Side-chain requirements for an antibody Fv against an HDIG domain-containing metalloprotein

A helical surface that mixes acids, lysines and histidines with small hydrophobic patches poses a difficult chemical problem: a binder must cover the nonpolar atoms while compensating the polar groups it deprives of water. Here the surface belongs to an HDIG domain-containing metalloprotein from Eubacteriales. All structures, and all gains and losses in binding, are computational estimates rather than measurements.

Target sequence: MTVEKKLFHVIDDHLLHEKHPSAYLNEISVLPKFEKYPFNMLLDLKKTEQDPFHHPEGDVWNHTMLVIDEAAKRKMESVNPKVFMWAALLHDIGKPAATKLRRGK

Starting Fv: VH: EVQLVESGGGLVQPGGSLRLSCAASGFTFSDYDMVWVRQAPGKGLEWVAFINRDGESTYYADTMKGRFTISRDNSKNTLYLQMNSLRAEDTAVYYCTRSVLSTYSLDVWGQGTLVTVSS VL: DIQMTQSPSSLSASVGDRVTITCSASSSVPPVYWYQQKPGKSPKPWIYRTSNLESGVPSRFSGSGSGTDFTLTISSLQPEDFATYYCQHTFVYEYTFGQGTKVEIK

This is the structural model for those sequences.
């Protein structure tokens, strides 16, 4: 089993079973193995976050981490908690540039 | 009281098989991932296998792959390790442990069961 | 695979001494875990996530580190601290233990 498939399974377990899945995501996001496809697409949410020129609060990674923790409170209300949690994790995967227009700060 | 109790160890010849059991009590067994760790006499701790709480994902140390099978029966609160093609280097005390996903600690350990592989 | 190397393999120290045990990983790891094992007994969880003491662990124990280098420190060694200490790392459900450090009093 590849490292990427193992990591997908571990993330899935944290999303499904933890009250604060953001803790694991933040922990692994600094590991070299998380920089490879497909997890690097999640790290792209951080690229704006690591800009040395003081971007406004509410970067996309930190927002996504709050969203998954809030979704975790409600996952048992869903017909399919696994799909519900993955949708929460991935909801902004393609929107780093769009975030600038919505913040207005 | 949270407790893990291993059984099924004993003397076996090389090439033989044993099945270890670990009875869990004092907690909701189906909420926890489980791990086997072994310790050869006078040696350090060595991870053997992992099984998630649903029994759907299993992982093994490279030296055990193809020979050992971890399984669980949540209706009986029991963890298992099927050991086949045993070798002298498999001689060890085998510990059942509970894994805590939120902290990654192995927080509860059984007393261990001794497996001796000798002709 | 990540290897965990403990140093020293064994040590002997007097009651009251400050003792430091190191655990070095072959590549960057997130947190590490420490276990205490006394002769003839099963391991006990001791420190979790690098620096957090398990319940009942005396405050003379501390853990620290990041990246590849981690330490367990006993600020004033006591007779009951005679044991072997293991560090451990877990990544994607695979567990790796250091080889252990045996602490002897005297």
């Amino acid at each position: 089993m590849t490292v990427e498939k193992k990591l997908f399974h571990v993330i899935d377990d944290h999303l499904l079973h933890e009250k604060h899945p953001s803790a694991y995501l933040n922990e692994i996001s600094v590991l070299p193995k998380f920089e490879k496809y497909p997890f690097n697409m999640l790290l792209d949410l951080k690229k704006t976050e690591q800009d040395p020129f003081h971007h406004p609060e509410g970067d996309v990674w930190n927002h996504t981490m709050l969203v998954i923790d809030e979704a975790a409170k409600r996952k048992m209300e869903s017909v399919n908690p696994k799909v519900f949690m993955w949708a929460a994790l991935l909801h902004d995967i393609g929107k780093p540039a769009a975030t600038k227009l919505r913040r207005g700060k | 009281e949270v407790q893990l109790v291993e059984s099924g160890g004993g003397l076996v010849q090389p090439g033989g098989s044993l099945r270890l059991s670990c009875a869990a009590s004092g907690f909701t067994f189906s909420d926890y991932d489980m791990v086997w760790v072994r310790q050869a006499p006078g040696k350090g701790l060595e991870w053997v296998a992992f099984i998630n709480r649903d029994g759907e994902s299993t992982y093994y140390a490279d030296t055990m792959k193809g020979r050992f099978t971890i399984s669980r029966d949540n209706s009986k609160n029991t963890l298992y390790l099927q050991m086949n093609s045993l070798r002298a280097e498999d001689t060890a005390v085998y510990y059942c442990t509970r894994s805590v996903l939120s902290t990654y600690s192995l927080d509860v350990w059984g007393q261990g069961t001794l497996v001796t592989v000798s002709s | 695979d990540i290897q965990m190397t403990q140093s020293p393999s064994s040590l002997s120290a007097s009651v009251g001494d400050r003792v430091t045990i190191t655990c070095s990983a072959s590549s960057s790891v997130p947190p590490v875990y420490w276990y205490q094992q006394k002769p003839g007994k099963s391991p006990k969880p001791w420190i979790y996530r690098t620096s957090n003491l398990e319940s009942g662990v005396p405050s003379r124990f501390s853990g620290s580190g990041s990246g590849t280098d981690f330490t367990l420190t006993i600020s004033s060694l006591q007779p009951e601290d005679f044991a072997t200490y293991y560090c451990q790392h877990t990544f994607v459900y695979e567990y790796t233990f250091g080889q252990g450090t045996k602490v002897e009093i005297k």

Binder residues are marked HC (heavy chain) or LC (light chain), and unmarked residues belong to the target. Numbering is sequential along each chain. The baseline is the best design so far, initially the starting Fv.

1. HC D54E and LC P31N replace an aspartate with no stable target contact and a proline resting against Glu27. Predicted binding is improved, and this mutant becomes the baseline. HC Glu54 hydrogen-bonds to His17 despite lying near Asp13, LC Asn31 only grazes Glu27, and LC Phe91 meets Val3. Glutamate's longer reach may help, although neither mutation is tested alone.

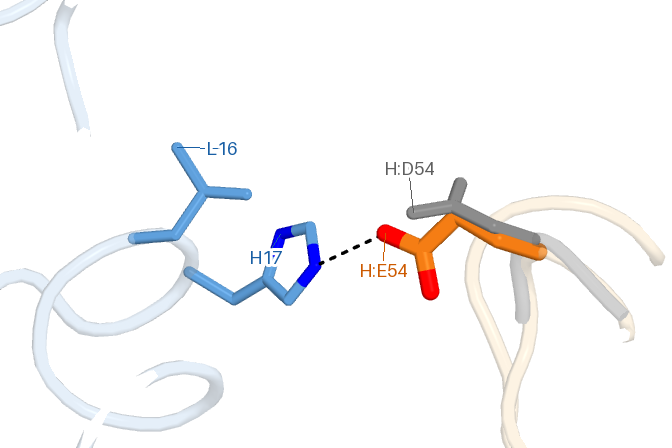
HC D54E is shown with the old side chain in gray, the new in orange, and target Leu16 and His17 in blue. The close-ups each come from a single predicted structure, whose polar contacts are dashed; the text counts only contacts that most of the models share.

2. LC Y93P removes a tyrosine that lies against Val10 and Asp13 and hydrogen-bonds to the latter. The computed effect on binding is unfavorable. Proline retains only Val10, and LC Phe91 loses Val3. The missing ring and hydroxyl probably matter, though proline may also distort the loop.

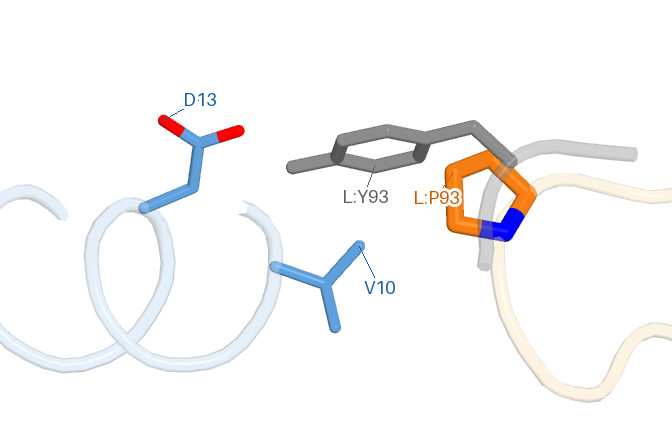
LC Y93P is shown beside target Val10 and Asp13.

3. HC S102G, LC P30K and LC Y93N alter, respectively, a marginal contact with Glu18, packing against Glu27 and Leu31, and the tyrosine's hold on Val10 and Asp13. Modelled affinity is far lower than the baseline's. No reliable binding geometry emerges, so contacts cannot explain the loss.

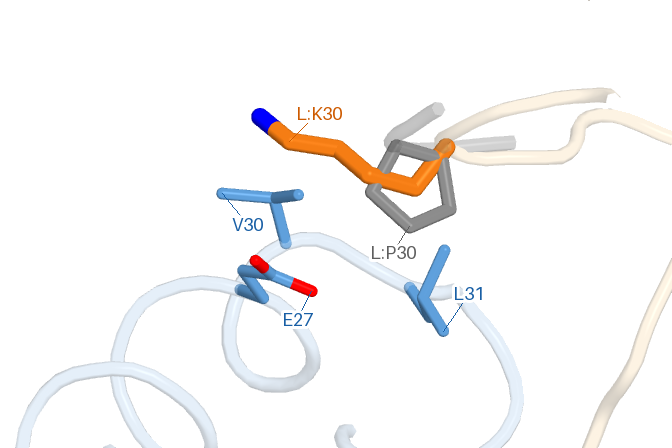
LC P30K is shown with target Glu27, Val30 and Leu31.

4. HC L101I exchanges a CDR-H3 leucine touching His14 and Glu18 for its isomer. The predicted verdict is strongly detrimental. Isoleucine keeps His14 but loses Glu18, suggesting that branching nearer the backbone fits poorly and that hydrophobicity alone is insufficient.

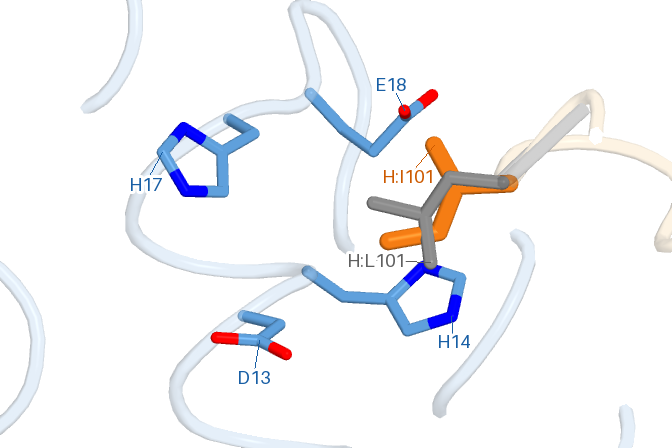
HC L101I is shown among target Asp13, His14, His17 and Glu18.

5. HC R53N and LC N31H replace an arginine lying against His17 and an asparagine grazing Glu27. Binding is predicted to be severely impaired. The complex cannot be modelled with confidence, leaving the structural cause and each mutation's share unresolved.

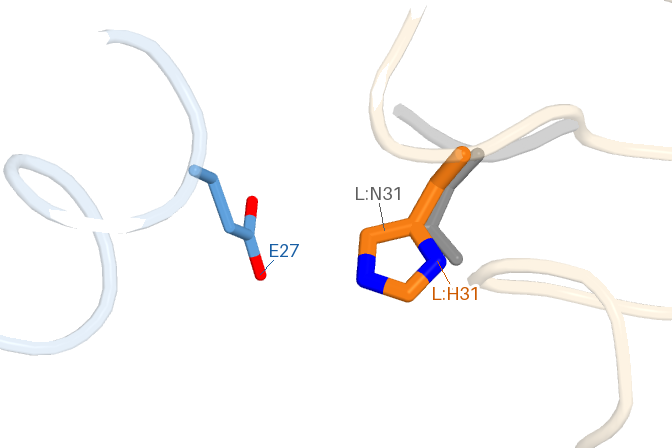
LC N31H is shown with target Glu27.

6. LC P30Y, LC Y93V and LC E94Q change the proline against Glu27 and Leu31, the tyrosine against Val10 and Asp13, and a glutamate salt-bridged to Lys6. The computed effect is highly unfavorable. LC Tyr30 trades Leu31 for Val30, LC Val93 retains only Val10, LC Gln94 has no stable partner, and LC Phe91 loses Val3. Giving up the polar bonds to Asp13 and Lys6 plausibly contributes.

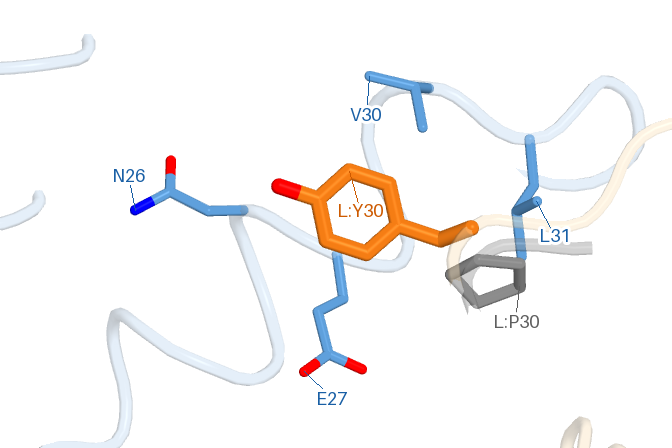
LC P30Y is shown near target Asn26, Glu27, Val30 and Leu31.

7. HC S57Y enlarges a CDR-H2 serine that makes no persistent target contact. Predicted affinity is higher, and the mutation joins the baseline. The tyrosine lies against His9 and Asp13 and hydrogen-bonds to Asp12, while HC Asn52 gains a hydrogen bond to Asp13. Neutral donors appear to suit this acidic patch, outweighing the approach of HC Asp33 to Asp13 and HC Glu56 to Asp12.

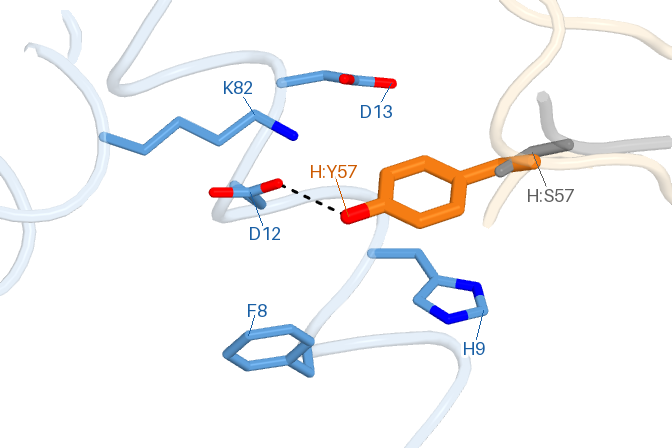
HC S57Y is shown with target His9, Asp12 and Asp13.

8. HC Y57L and LC Y93L substitute leucine for the tyrosines bonded to Asp12 and Asp13, respectively. The prediction is strongly detrimental. The leucines keep His9 and Val10 but abandon the aspartates. HC Asn52 also loses its bond to Asp13, and HC Glu56 a salt bridge to Lys82. Aliphatic bulk seemingly cannot replace this pair of hydroxyl-bearing rings.

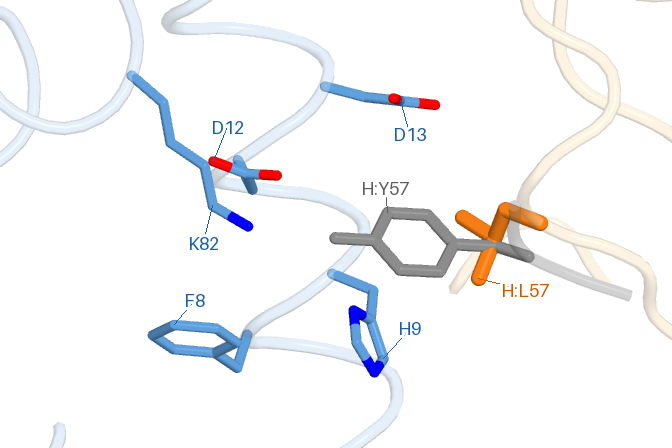
HC Y57L is shown with target His9, Asp12, Asp13 and Lys82.

9. HC Y104E, LC P30L and LC V92A replace a tyrosine bonded to His14 and touching Tyr24, a proline against Glu27, and a valine contacting Lys6, Leu7 and Val10. Modelled binding is improved, and all three enter the baseline. LC Leu30 reaches both Glu27 and Leu31, but LC Ala92 keeps only Lys6, and HC Glu104 sits near the like-charged Glu27. These contacts do not readily explain the gain.

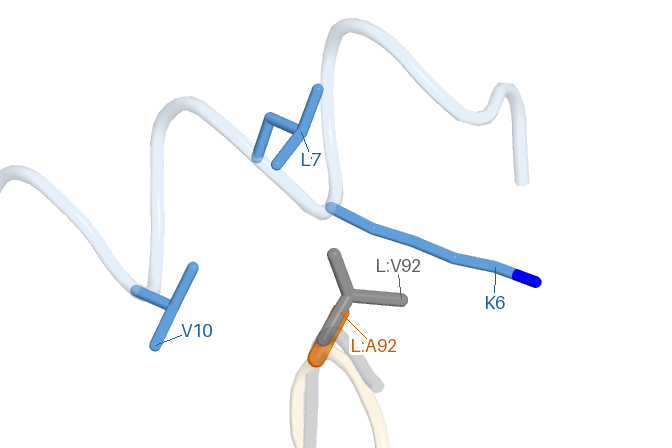
LC V92A is shown beside target Lys6, Leu7 and Val10.

10. HC N52R, HC E56L and LC E94Q alter the hydrogen-bond partner of Asp13 and the salt-bridge partners of Lys82 and Lys6. The expected effect on binding is highly unfavorable. HC Arg52 pairs with Asp12 and bonds to the His9 backbone, HC Leu56 disengages, and LC Gln94 hydrogen-bonds to Lys6. The new interactions probably cannot repay the lost lysine bridges, especially as HC Glu54 and HC Tyr57 also lose their hydrogen bonds.

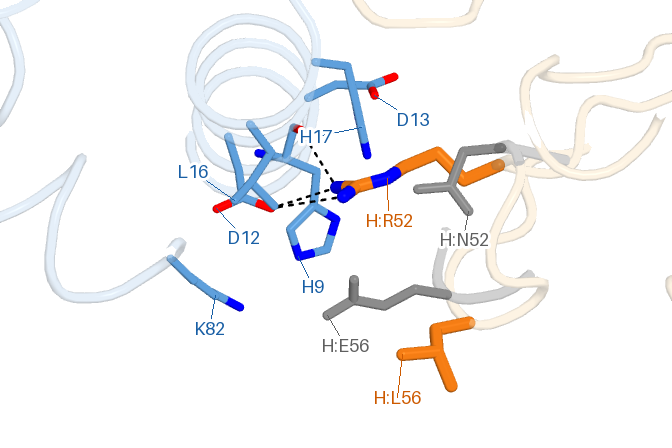
HC N52R and HC E56L are shown with target His9, Asp12, Asp13 and Lys82.

11. HC R53F, HC E56T and HC S102V replace the arginine against His17, the glutamate paired with Lys82, and the serine skimming Glu18. Computed affinity is far lower. HC Phe53 covers Asp13, Leu16 and His17, and HC Val102 meets Glu18, but HC Thr56 finds no partner. HC Glu54 switches from His17 to Lys82, and HC Leu101 loses contact with Asp13. The added nonpolar contact may come at the expense of the polar network.

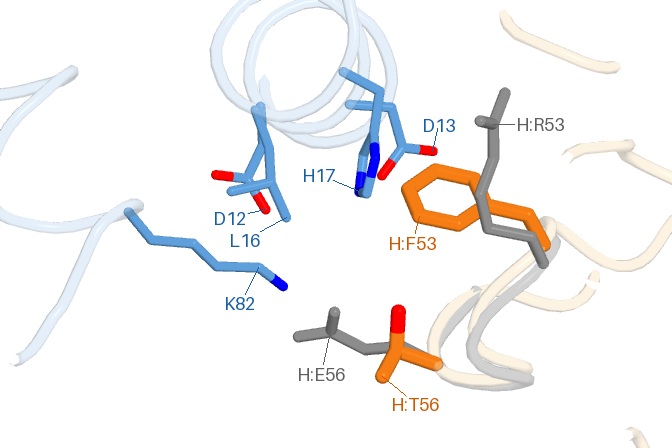
HC R53F and HC E56T are shown with target Asp13, Leu16, His17 and Lys82.

12. HC R53T, LC F91E and LC Y93F change the arginine against His17, a phenylalanine spanning Leu7, Leu31 and Lys33, and the tyrosine bonded to Asp13. The modelled verdict is strongly detrimental. HC Thr53 hydrogen-bonds to His17, and LC Glu91 pairs with Lys33 but leaves both leucines. LC Phe93 preserves the ring's packing without its hydrogen bond. The uncovered leucines and missing hydroxyl are plausible causes, though neither is isolated.

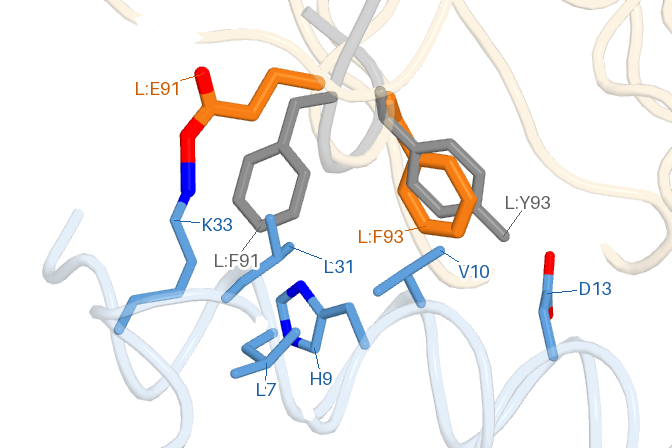
LC Y93F and LC F91E are shown with target Leu7, Val10, Asp13, Leu31 and Lys33.

13. LC L30P, LC A92V and LC E94D replace the leucine against Glu27 and Leu31 and two residues contacting Lys6. Predicted binding is impaired. LC Pro30 keeps the same partners, LC Asp94 preserves the salt bridge, and LC Val92 adds Leu7 and Val10. LC Phe91 loses Leu7, however, so valine may be displacing a more useful neighbor.

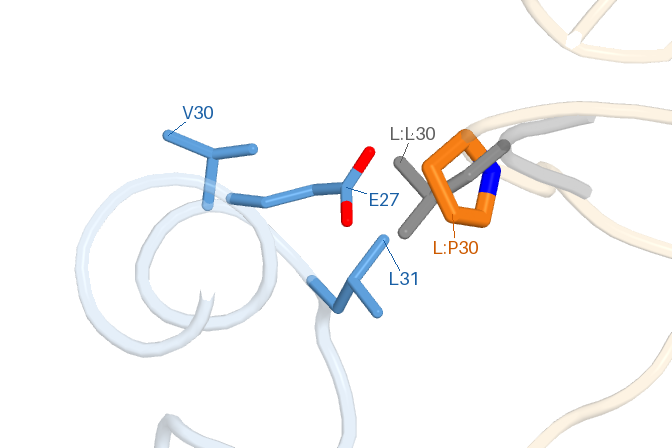
LC L30P is shown near target Glu27, Val30 and Leu31.

14. HC E54L, HC E104W and LC E94D replace glutamates that respectively bond to His17, lie near Glu27 and pair with Lys6. The computed effect on binding is unfavorable. HC Leu54 touches His17, HC Trp104 covers Val10, His14 and Tyr24, and LC Asp94 keeps the bridge. Losing the His17 hydrogen bond or shortening the acid at Lys6 may outweigh the extra aromatic contact.

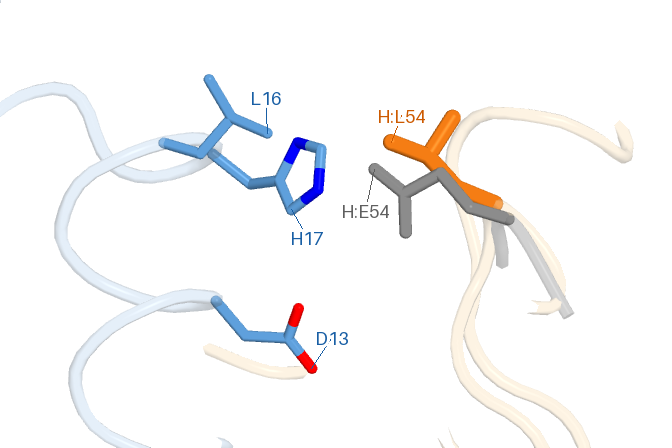
HC E54L is shown beside target Asp13, Leu16 and His17.

15. HC E54F, HC Y59N and LC A92V change the glutamate bonded to His17, a tyrosine touching Met1 and Lys6 and bonded to His9, and the alanine against Lys6. Expected affinity is far lower. HC Phe54 meets His17 without a hydrogen bond, HC Asn59 merely brushes Lys6, and HC Glu56 loses Lys82. LC Val92 again gains Leu7 and Val10 as LC Phe91 loses Leu7. Removing the tyrosine's broad contact probably compounds the other losses.

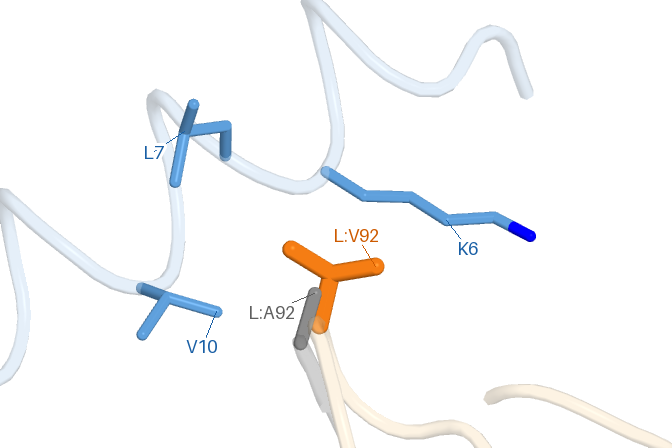
LC A92V is shown beside target Lys6, Leu7 and Val10.

The best design is mutant 9, which carries HC D54E, S57Y and Y104E with LC P30L, P31N and V92A. It is predicted to bind far better than the starting Fv, through a confidently modelled interface.

Final Fv: VH: EVQLVESGGGLVQPGGSLRLSCAASGFTFSDYDMVWVRQAPGKGLEWVAFINREGEYTYYADTMKGRFTISRDNSKNTLYLQMNSLRAEDTAVYYCTRSVLSTESLDVWGQGTLVTVSS VL: DIQMTQSPSSLSASVGDRVTITCSASSSVLNVYWYQQKPGKSPKPWIYRTSNLESGVPSRFSGSGSGTDFTLTISSLQPEDFATYYCQHTFAYEYTFGQGTKVEIK

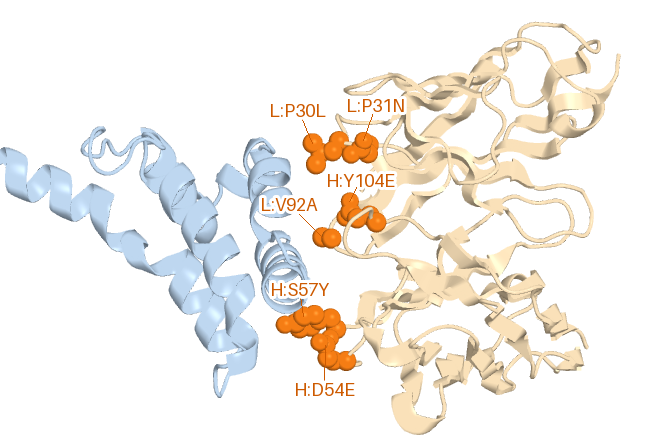
The final complex is shown with the target in pale blue, the binder in pale orange, and side chains that differ from the start as orange spheres.

The predictions favor hydrogen-bonding aromatics along the target's first helix: HC Tyr57 at Asp12, LC Tyr93 at Asp13 and HC Tyr59 at His9. Single mutations support the first two, as well as leucine over isoleucine at HC position 101, against His14 and Glu18.

The remaining preferences rest on combined mutations and are less certain. They include HC Asn52 at Asp13, HC Arg53 and HC Glu54 at His17, and the carboxylates of HC Glu56 and LC Glu94 at Lys82 and Lys6. The patch around Leu7 and Leu31 appears to suit nonpolar LC Phe91 and LC Leu30, with a small LC Ala92 alongside. The predictions argue against removing the tyrosine hydroxyls that face the aspartates, charging the residue that covers the leucines, or trading the CDR-H2 polar network for hydrophobic bulk.